# Refining a nanobody against UPF0125 protein SBBP1_490005

The target is UPF0125 protein SBBP1_490005 from unclassified Burkholderiales, possibly a single domain of it: MSAIDRIRVTVVYALAQHQWEVPVAVEAGASVQAAIDRSGLLEALPELRSRVLEVGIFHRRCSLDAQVRDGDLIEIYRPLQIDPKQARRLRAAAKDVRRRTPAGRP

The binder is a 116-residue nanobody that starts as: EVQLVESGGGLVQAGGSLGLSCSASGLTSPIEPMGWYRQAPGKQREFVARIFDNGTKIYADTVKGRFTISRDNAKNTVYLQMNSLKPEDTAVYYCSSETEYFEKYWGQGTLVTVSS

Predicted structure:
Amino acid sequence: MSAIDRIRVTVVYALAQHQWEVPVAVEAGASVQAAIDRSGLLEALPELRSRVLEVGIFHRRCSLDAQVRDGDLIEIYRPLQIDPKQARRLRAAAKDVRRRTPAGRP
Amino acid sequence: EVQLVESGGGLVQAGGSLGLSCSASGLTSPIEPMGWYRQAPGKQREFVARIFDNGTKIYADTVKGRFTISRDNAKNTVYLQMNSLKPEDTAVYYCSSETEYFEKYWGQGTLVTVSS
Repeated sequence: MSAIDRIRVTVVYALAQHQWEVPVAVEAGASVQAAIDRSGLLEALPELRSRVLEVGIFHRRCSLDAQVRDGDLIEIYRPLQIDPKQARRLRAAAKDVRRRTPAGRP
Repeated sequence: EVQLVESGGGLVQAGGSLGLSCSASGLTSPIEPMGWYRQAPGKQREFVARIFDNGTKIYADTVKGRFTISRDNAKNTVYLQMNSLKPEDTAVYYCSSETEYFEKYWGQGTLVTVSS
């Protein structure tokens, strides 16, 4: 058994007719990505698995690598109704390597 | 040592219903969260449903509206009610839990077979 400092955050994903508010425990120093992974939302919602996620903490946009703090409200923004110019910019910017869920999952 | 024991698996016809349960024993702290995964022959284990201690529930898109997860905190037991079953739901179903120290535990699994 390990003694790990843990913090609790809430991951929120809201659509027009449905909202998820998922309490998540993570290690101190964890990233936004790690919190989202532990929420199970990516496993449950195929739409999130297939797109570049835009996220924020307390209504301020941030990267998936941003560190979370105890009590943070992590928001996954719904897809924007994006004009064609902005869609091209997002695709060009989104050639990042897709992050995999940690291999320790069965 | 924490042990998870599933029960309720069996053979059911398509369109039928089946209820699974999973009892946790050996706990030194509340398990958060509890959930269900399944593995069909030749496939990787996939998420089915998860329930948190505040009652929040998450479902895989493939089972949403047909499956209901619930828990009885007094008994440290999680349930999965499966309705409108389809042949593609055939799998070994595993109960899962994670302690607040991120230690993940798995049950032995219970086989659900849905015949057409």

The site combines a helical stretch of the target (Arg38, Ser39, Leu41, Glu43 and Ala44, with Gly40 in a loop) and nearby strands (Arg6, Arg8, Trp20 to Pro23, and Ala25). Numbering is sequential along each chain, with no antibody scheme applied. Swapped residues always belong to the binder, mostly to its binding loops, CDR1 to CDR3.

Every structure and binding outcome here comes from computation, not experiment.

## Round 1: Positions 52, 58 and 102

The swaps are Phe52 to Asn and Ile58 to Leu in CDR2, and Phe102 to Arg in CDR3. The starting design has no reliable placement, so the old contacts are unknown.

The predicted effect is positive, and all three swaps stay. Asn52 hydrogen-bonds to the backbone of target Ser39, Leu58 rests against Gly40 and Ala44, and Arg102 forms a salt bridge with Asp37. Polar partners and a small hydrophobic patch may together settle the binder.

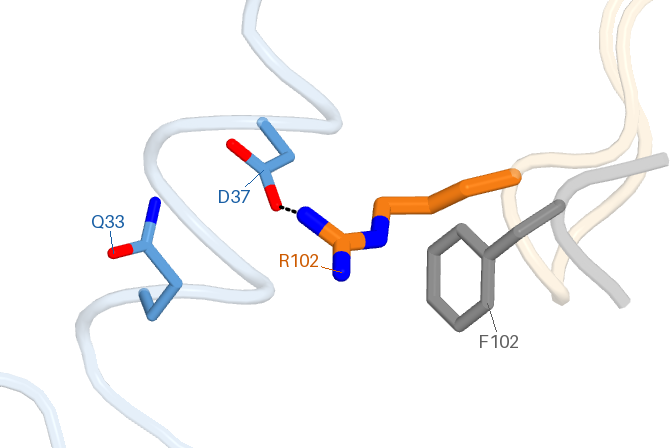
Phe102 to Arg near target Gln33 and Asp37, with the old binder overlaid on the new pose (old side chain gray, new orange, target blue). In every panel, a dashed line is a polar contact in that particular model; the text goes by what most predictions agree on, which may be fewer bonds.

## Round 2: Positions 33, 99 and 100

This round changes Pro33 to Glu, Thr99 to Tyr and Glu100 to Asp. All three old residues meet target Arg38: Pro33 by packing, Thr99 by a backbone hydrogen bond, and Glu100 only faintly.

The calculation strongly disfavors the combination, and it is dropped. No dependable pose remains. Larger side chains at 33 and 99 might crowd Arg38.

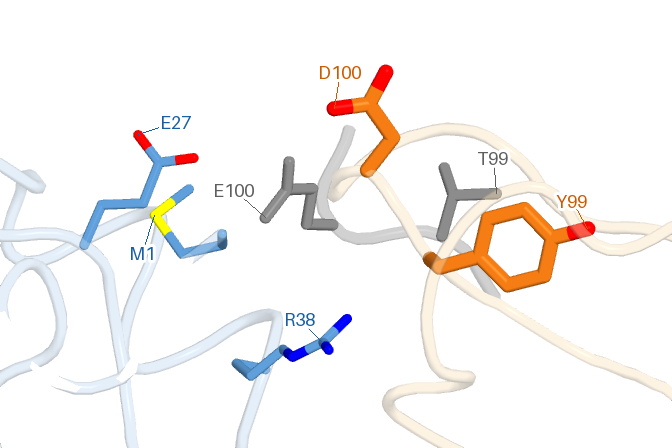
Glu100 to Asp and Thr99 to Tyr, overlaid on the earlier pose near target Met1, Glu27 and Arg38.

## Round 3: Positions 32 and 50

The swaps are Glu32 to Pro and Arg50 to Lys. In CDR1, Glu32 salt-bridges target Arg38. In CDR2, Arg50 hydrogen-bonds to the Arg38 backbone, lies against Gly40 and pairs with Glu43.

These changes are expected to reduce affinity sharply and are discarded. The binder's placement becomes uncertain. Proline removes a negative charge, while lysine lacks arginine's flat, branched set of hydrogen-bond donors. Either loss could matter.

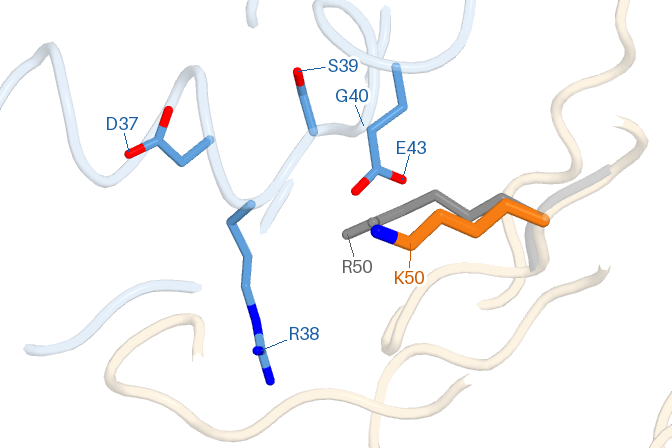
Arg50 to Lys, overlaid on the earlier pose near target Arg38, Gly40 and Glu43.

## Round 4: Positions 33, 98 and 100

Here the swaps are Pro33 to Leu, Glu98 to Gln and Glu100 to Arg. Pro33 and Glu100 border target Arg38, while Glu98 sits near the like-charged Glu43.

The predicted effect is strongly negative, so none is kept. With no trustworthy pose, one can only suspect that Arg100 repels Arg38 or that Leu33 is too bulky.

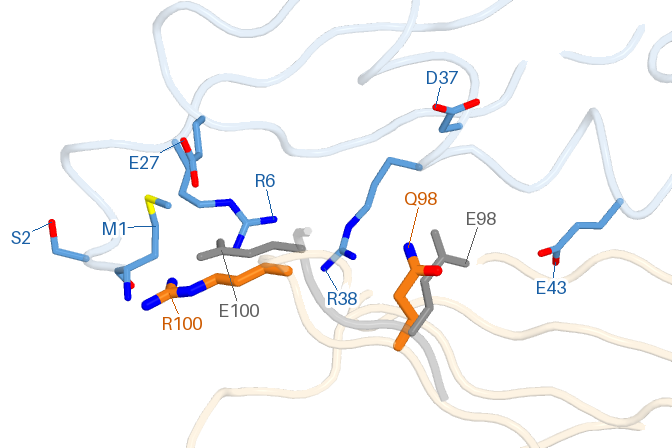
Glu100 to Arg and Glu98 to Gln, overlaid on the earlier pose near target Arg6, Arg38 and Glu43.

## Round 5: Positions 54 and 100

The swaps are Asn54 to Ser and Glu100 to Asp. Asn54 hydrogen-bonds to the backbone of target Pro23, and Glu100 grazes Arg38.

This pair is strongly favored by the calculation and joins the best design so far. Ser54 keeps the hydrogen bond and adds packing on Pro23. Asp100 lies against Arg6 and salt-bridges both Arg6 and Arg38. Elsewhere, binder Tyr37 and Thr56 gain packing on Glu43 and Val22 respectively, though binder Asp53 loses a salt bridge to Arg38.

Shorter side chains may allow a closer fit. Asp100 also appeared in round 2, which points to the other swaps there as the trouble.

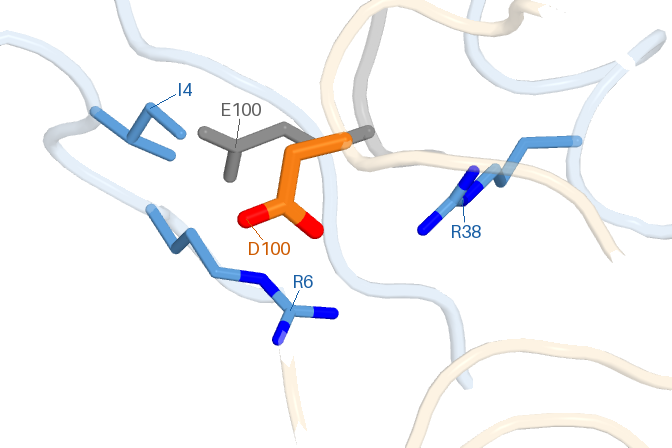
Glu100 to Asp near target Ile4, Arg6 and Arg38, with the old binder overlaid on the new pose.

## Round 6: Positions 50, 53 and 59

CDR2 takes three swaps: Arg50 to Gln, Asp53 to Tyr and Tyr59 to Leu. Arg50 bonds to the target's Arg38 backbone and packs against Ser39 and Gly40. Asp53 just brushes Ala25, as Tyr59 does Ala44.

The trio is expected to reduce affinity greatly and is set aside. The pose is no longer credible. Arg50 had the most contacts to lose, making it the likeliest cause.

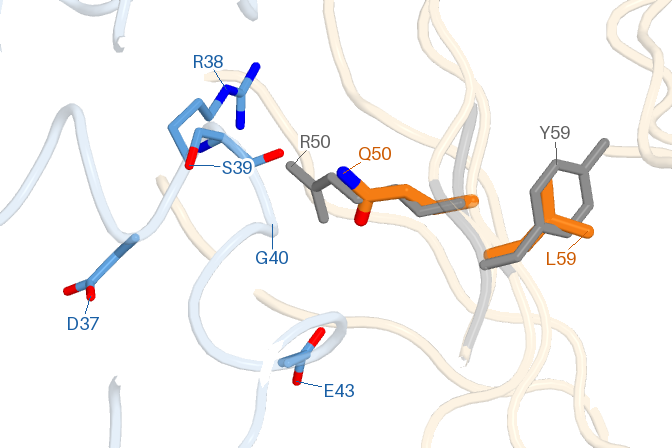
Arg50 to Gln and Tyr59 to Leu, overlaid on the earlier pose near target Arg38, Ser39 and Gly40.

## Round 7: Positions 50 and 54

The swaps are Arg50 to Asp, at the target's Arg38 backbone, and Ser54 to Met, at Pro23.

The predicted effect is heavily negative, and both are rejected. No placement is well supported. Aspartate cannot donate arginine's hydrogen bond, and methionine may be too long for its spot.

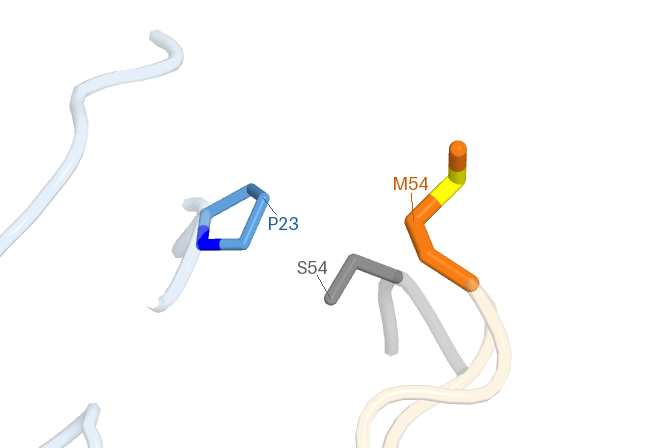
Ser54 to Met, overlaid on the earlier pose beside target Pro23.

## Round 8: Positions 98, 100 and 102

CDR3 changes Glu98 to Leu, Asp100 to Tyr and Arg102 to Asn. The old residues all make salt bridges to the target: Glu98 with Arg38, Asp100 with Arg6 and Arg38, and Arg102 with Glu27.

The set is disfavored by the calculation and is not adopted. Leu98 packs against Arg38, Tyr100 hydrogen-bonds to Arg6, and Asn102 to Arg38. Binder Glu32 and Arg50 regain their salt bridges, apparently too little to offset the loss of acids near the target's arginines.

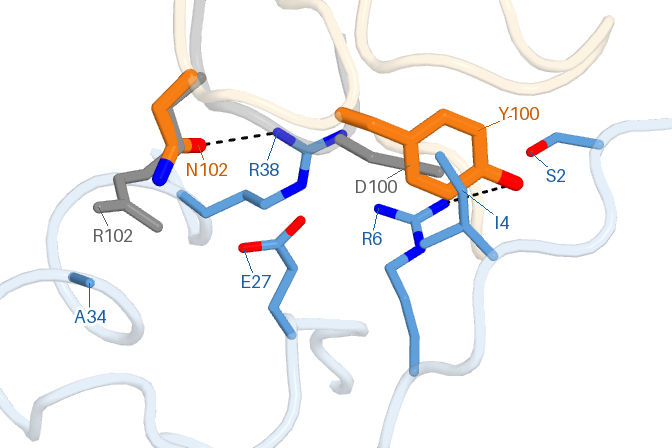
Asp100 to Tyr and Arg102 to Asn near target Arg6, Glu27 and Arg38.

## Round 9: Positions 54, 98 and 102

The swaps are Ser54 to Val, Glu98 to Asp and Arg102 to Glu. Ser54 bonds to the target's Pro23 backbone, Glu98 pairs with Arg38, and Arg102 pairs with Glu27 while touching Ala34.

Together they are expected to enhance affinity, and they carry forward. Val54 packs on Pro23 without the hydrogen bond, Asp98 hardly reaches Arg38, and Glu102 lies near the like-charged Asp37. Binder Glu32 recovers its salt bridge to Arg38, but the contacts do not readily explain the gain.

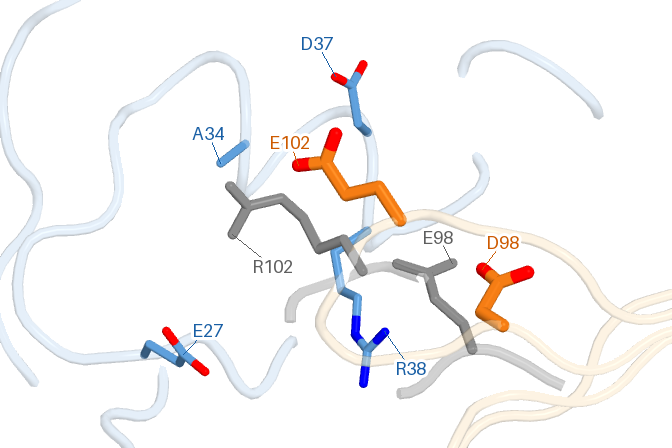
Arg102 to Glu and Glu98 to Asp near target Glu27, Asp37 and Arg38.

## Round 10: Positions 33, 101 and 104

This round changes Pro33 to Ala, Tyr101 to Ser and Lys104 to Arg. Pro33 leans on target Arg38, Tyr101 has no lasting contact, and Lys104 salt-bridges Glu43.

The predicted effect is positive, and the best design so far takes all three. Arg104 preserves the salt bridge, while Ala33 and Ser101 make no steady contact. Binder Asp100 gains a backbone hydrogen bond to Arg6, and Glu102 packs on Arg38, though near the acidic Glu27. Smaller side chains may let CDR3 settle differently.

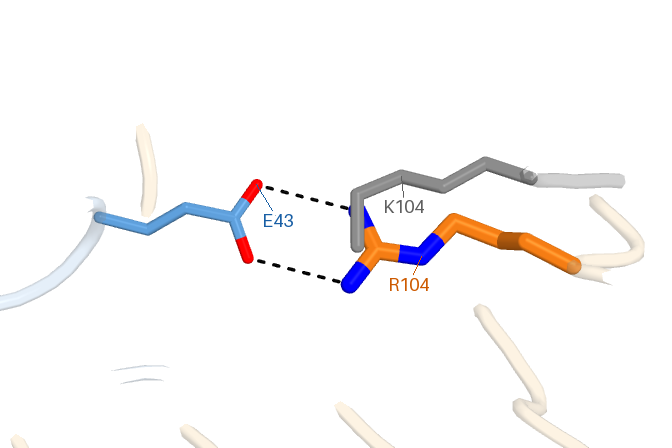
Lys104 to Arg beside target Glu43.

## Round 11: Positions 32 and 59

The swaps are Glu32 to Asp and Tyr59 to Ile. Glu32 pairs with target Arg38, and Tyr59 skims Ala44.

The predicted effect is neutral, so the best design so far stands. Asp32 keeps the salt bridge and Ile59 makes no regular contact. Either acid seems to serve at 32.

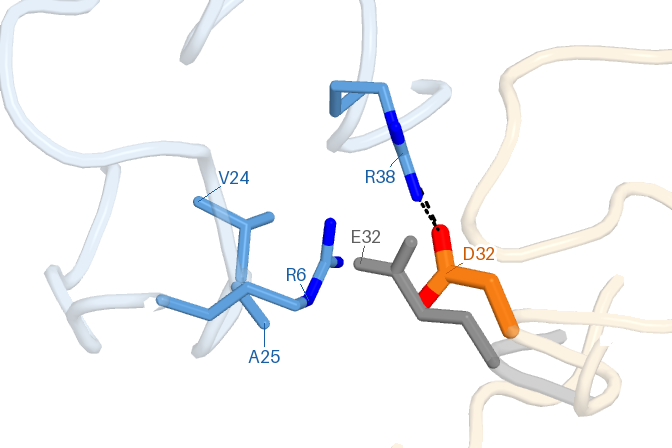
Glu32 to Asp near target Arg6 and Arg38.

## Round 12: Positions 29 and 100

Next come Ser29 to Thr and Asp100 to Glu. Ser29 has no stable target contact, while Asp100 packs on target Arg6 and shares a backbone hydrogen bond with it.

The calculation shows no real preference, and neither swap is retained. The contacts are unchanged, suggesting that acid length at 100 matters little in this setting.

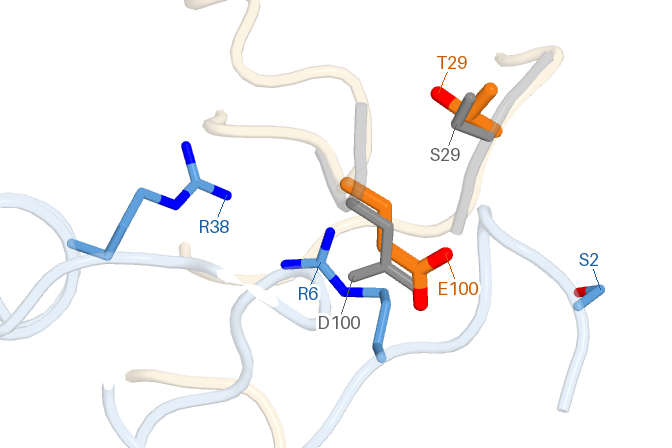
Asp100 to Glu and Ser29 to Thr, with target Ser2, Arg6 and Arg38.

## Round 13: Positions 54, 100 and 104

The swaps are Val54 to Thr, Asp100 to Ala and Arg104 to Trp. The old residues engage target Pro23, Arg6 and Glu43, respectively.

A large drop in affinity is predicted, and the swaps are abandoned. The model cannot place the binder reliably. Since serine and valine both worked at 54, the two lost charges are likelier causes than threonine.

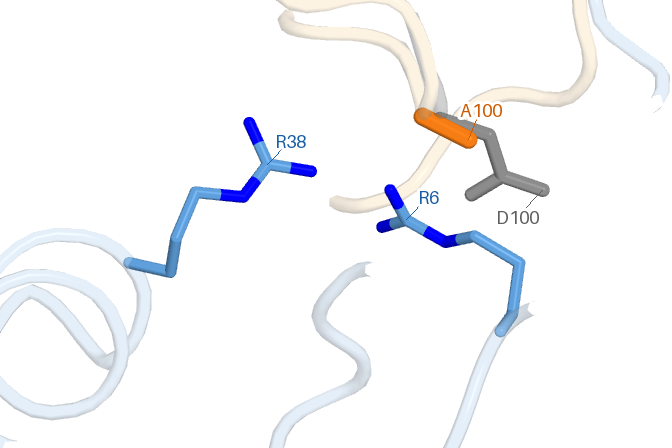
Asp100 to Ala, overlaid on the earlier pose near target Arg6 and Arg38.

## Round 14: Positions 101 and 102

The swaps are Ser101 to Arg and Glu102 to Pro. Ser101 makes no consistent contact, while Glu102 packs against target Arg38 near the like-charged Glu27.

The pair is favored by the calculation and is kept. Arg101 only grazes Arg38, and Pro102 has no steady partner. Relieved repulsion or a stiffer loop could contribute, but no new contact accounts for the result.

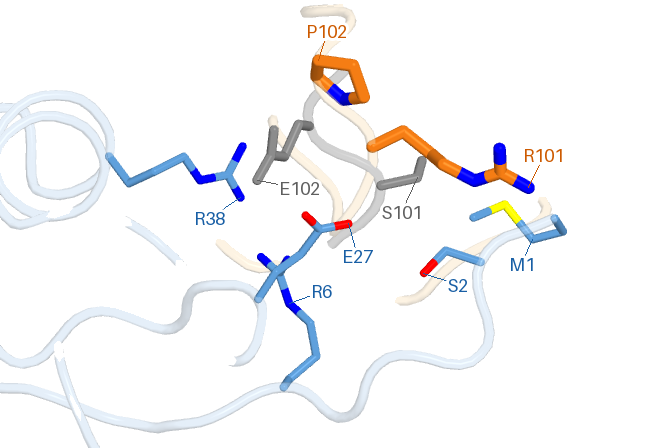
Glu102 to Pro and Ser101 to Arg near target Arg6, Glu27 and Arg38.

## Round 15: Positions 52, 53 and 56

In CDR2, the swaps are Asn52 to Glu, Asp53 to Ile and Thr56 to Asp. Asn52 now hydrogen-bonds to the target's Pro23 backbone, Asp53 salt-bridges Arg8, and Thr56 packs against Val22 and Pro23.

The calculation strongly disfavors this variant, which is dropped for the best design so far. Its pose is unresolved. It removes Arg8's partner and brings acids toward a nonpolar patch, both plausible costs.

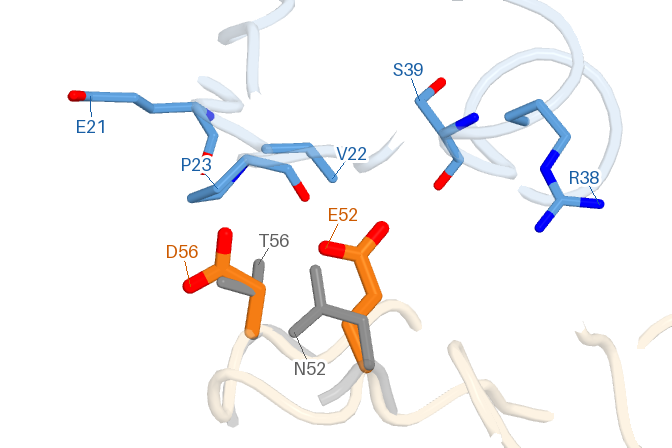
Thr56 to Asp and Asn52 to Glu, overlaid on the earlier pose near target Glu21, Val22 and Pro23.

## Round 16: Positions 52 and 101

The swaps are Asn52 to Ile, at the target's Pro23 backbone, and Arg101 to Ile, at the fringe of Arg38.

They are expected to reduce affinity severely and are not kept. No convincing pose emerges. Isoleucine's side chain cannot hydrogen-bond, and position 101 has tolerated varied residues, so suspicion falls mainly on 52.

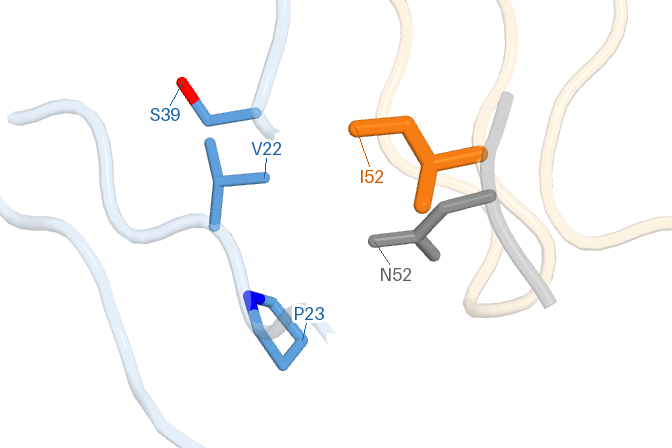
Asn52 to Ile near target Val22, Pro23 and Ser39.

## What this target wants

The overall best design comes from round 14, with a confidently modelled interface and predicted binding far better than the start: EVQLVESGGGLVQAGGSLGLSCSASGLTSPIEAMGWYRQAPGKQREFVARINDVGTKLYADTVKGRFTISRDNAKNTVYLQMNSLKPEDTAVYYCSSDTDRPERYWGQGTLVTVSS

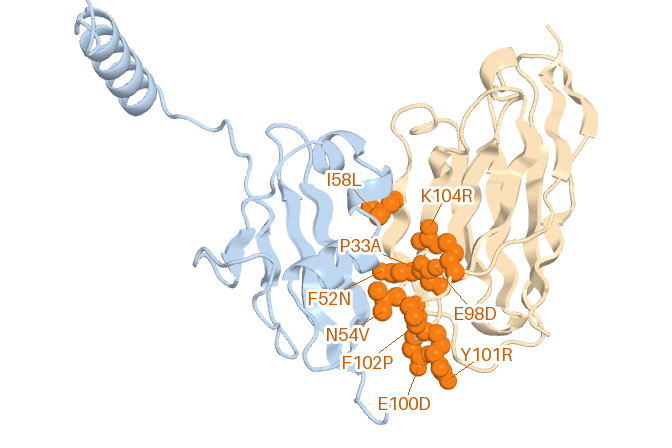
The final complex, with the target pale blue, the binder pale orange and side chains that differ from the start as orange spheres.

The predictions favor acids facing the target's arginines: binder Glu32 pairs with Arg6 and Arg38, Asp53 pairs with Arg8, and Asp100 lies against Arg6. Either acid appears acceptable at 32 and 100. Target Glu43 suits a positive residue at 104, supported by the binder's framework residues Tyr37 and Phe47.

Backbone hydrogen bonds link binder Arg50 and Thr99 to target Arg38, and Asn52 to Pro23. Modest, uncharged side chains supply the packing, with Val54 and Thr56 on the target's Val22–Pro23 strand and Leu58 on Gly40, Leu41 and Ala44. Binder positions 101 and 102 need no firm contact.

Because swaps always came in groups, individual roles remain inferences. Still, the predictions argue against replacing Arg50 or Asn52, enlarging position 33, removing the charges at 100 and 104, or putting acids against the Val22–Pro23 patch.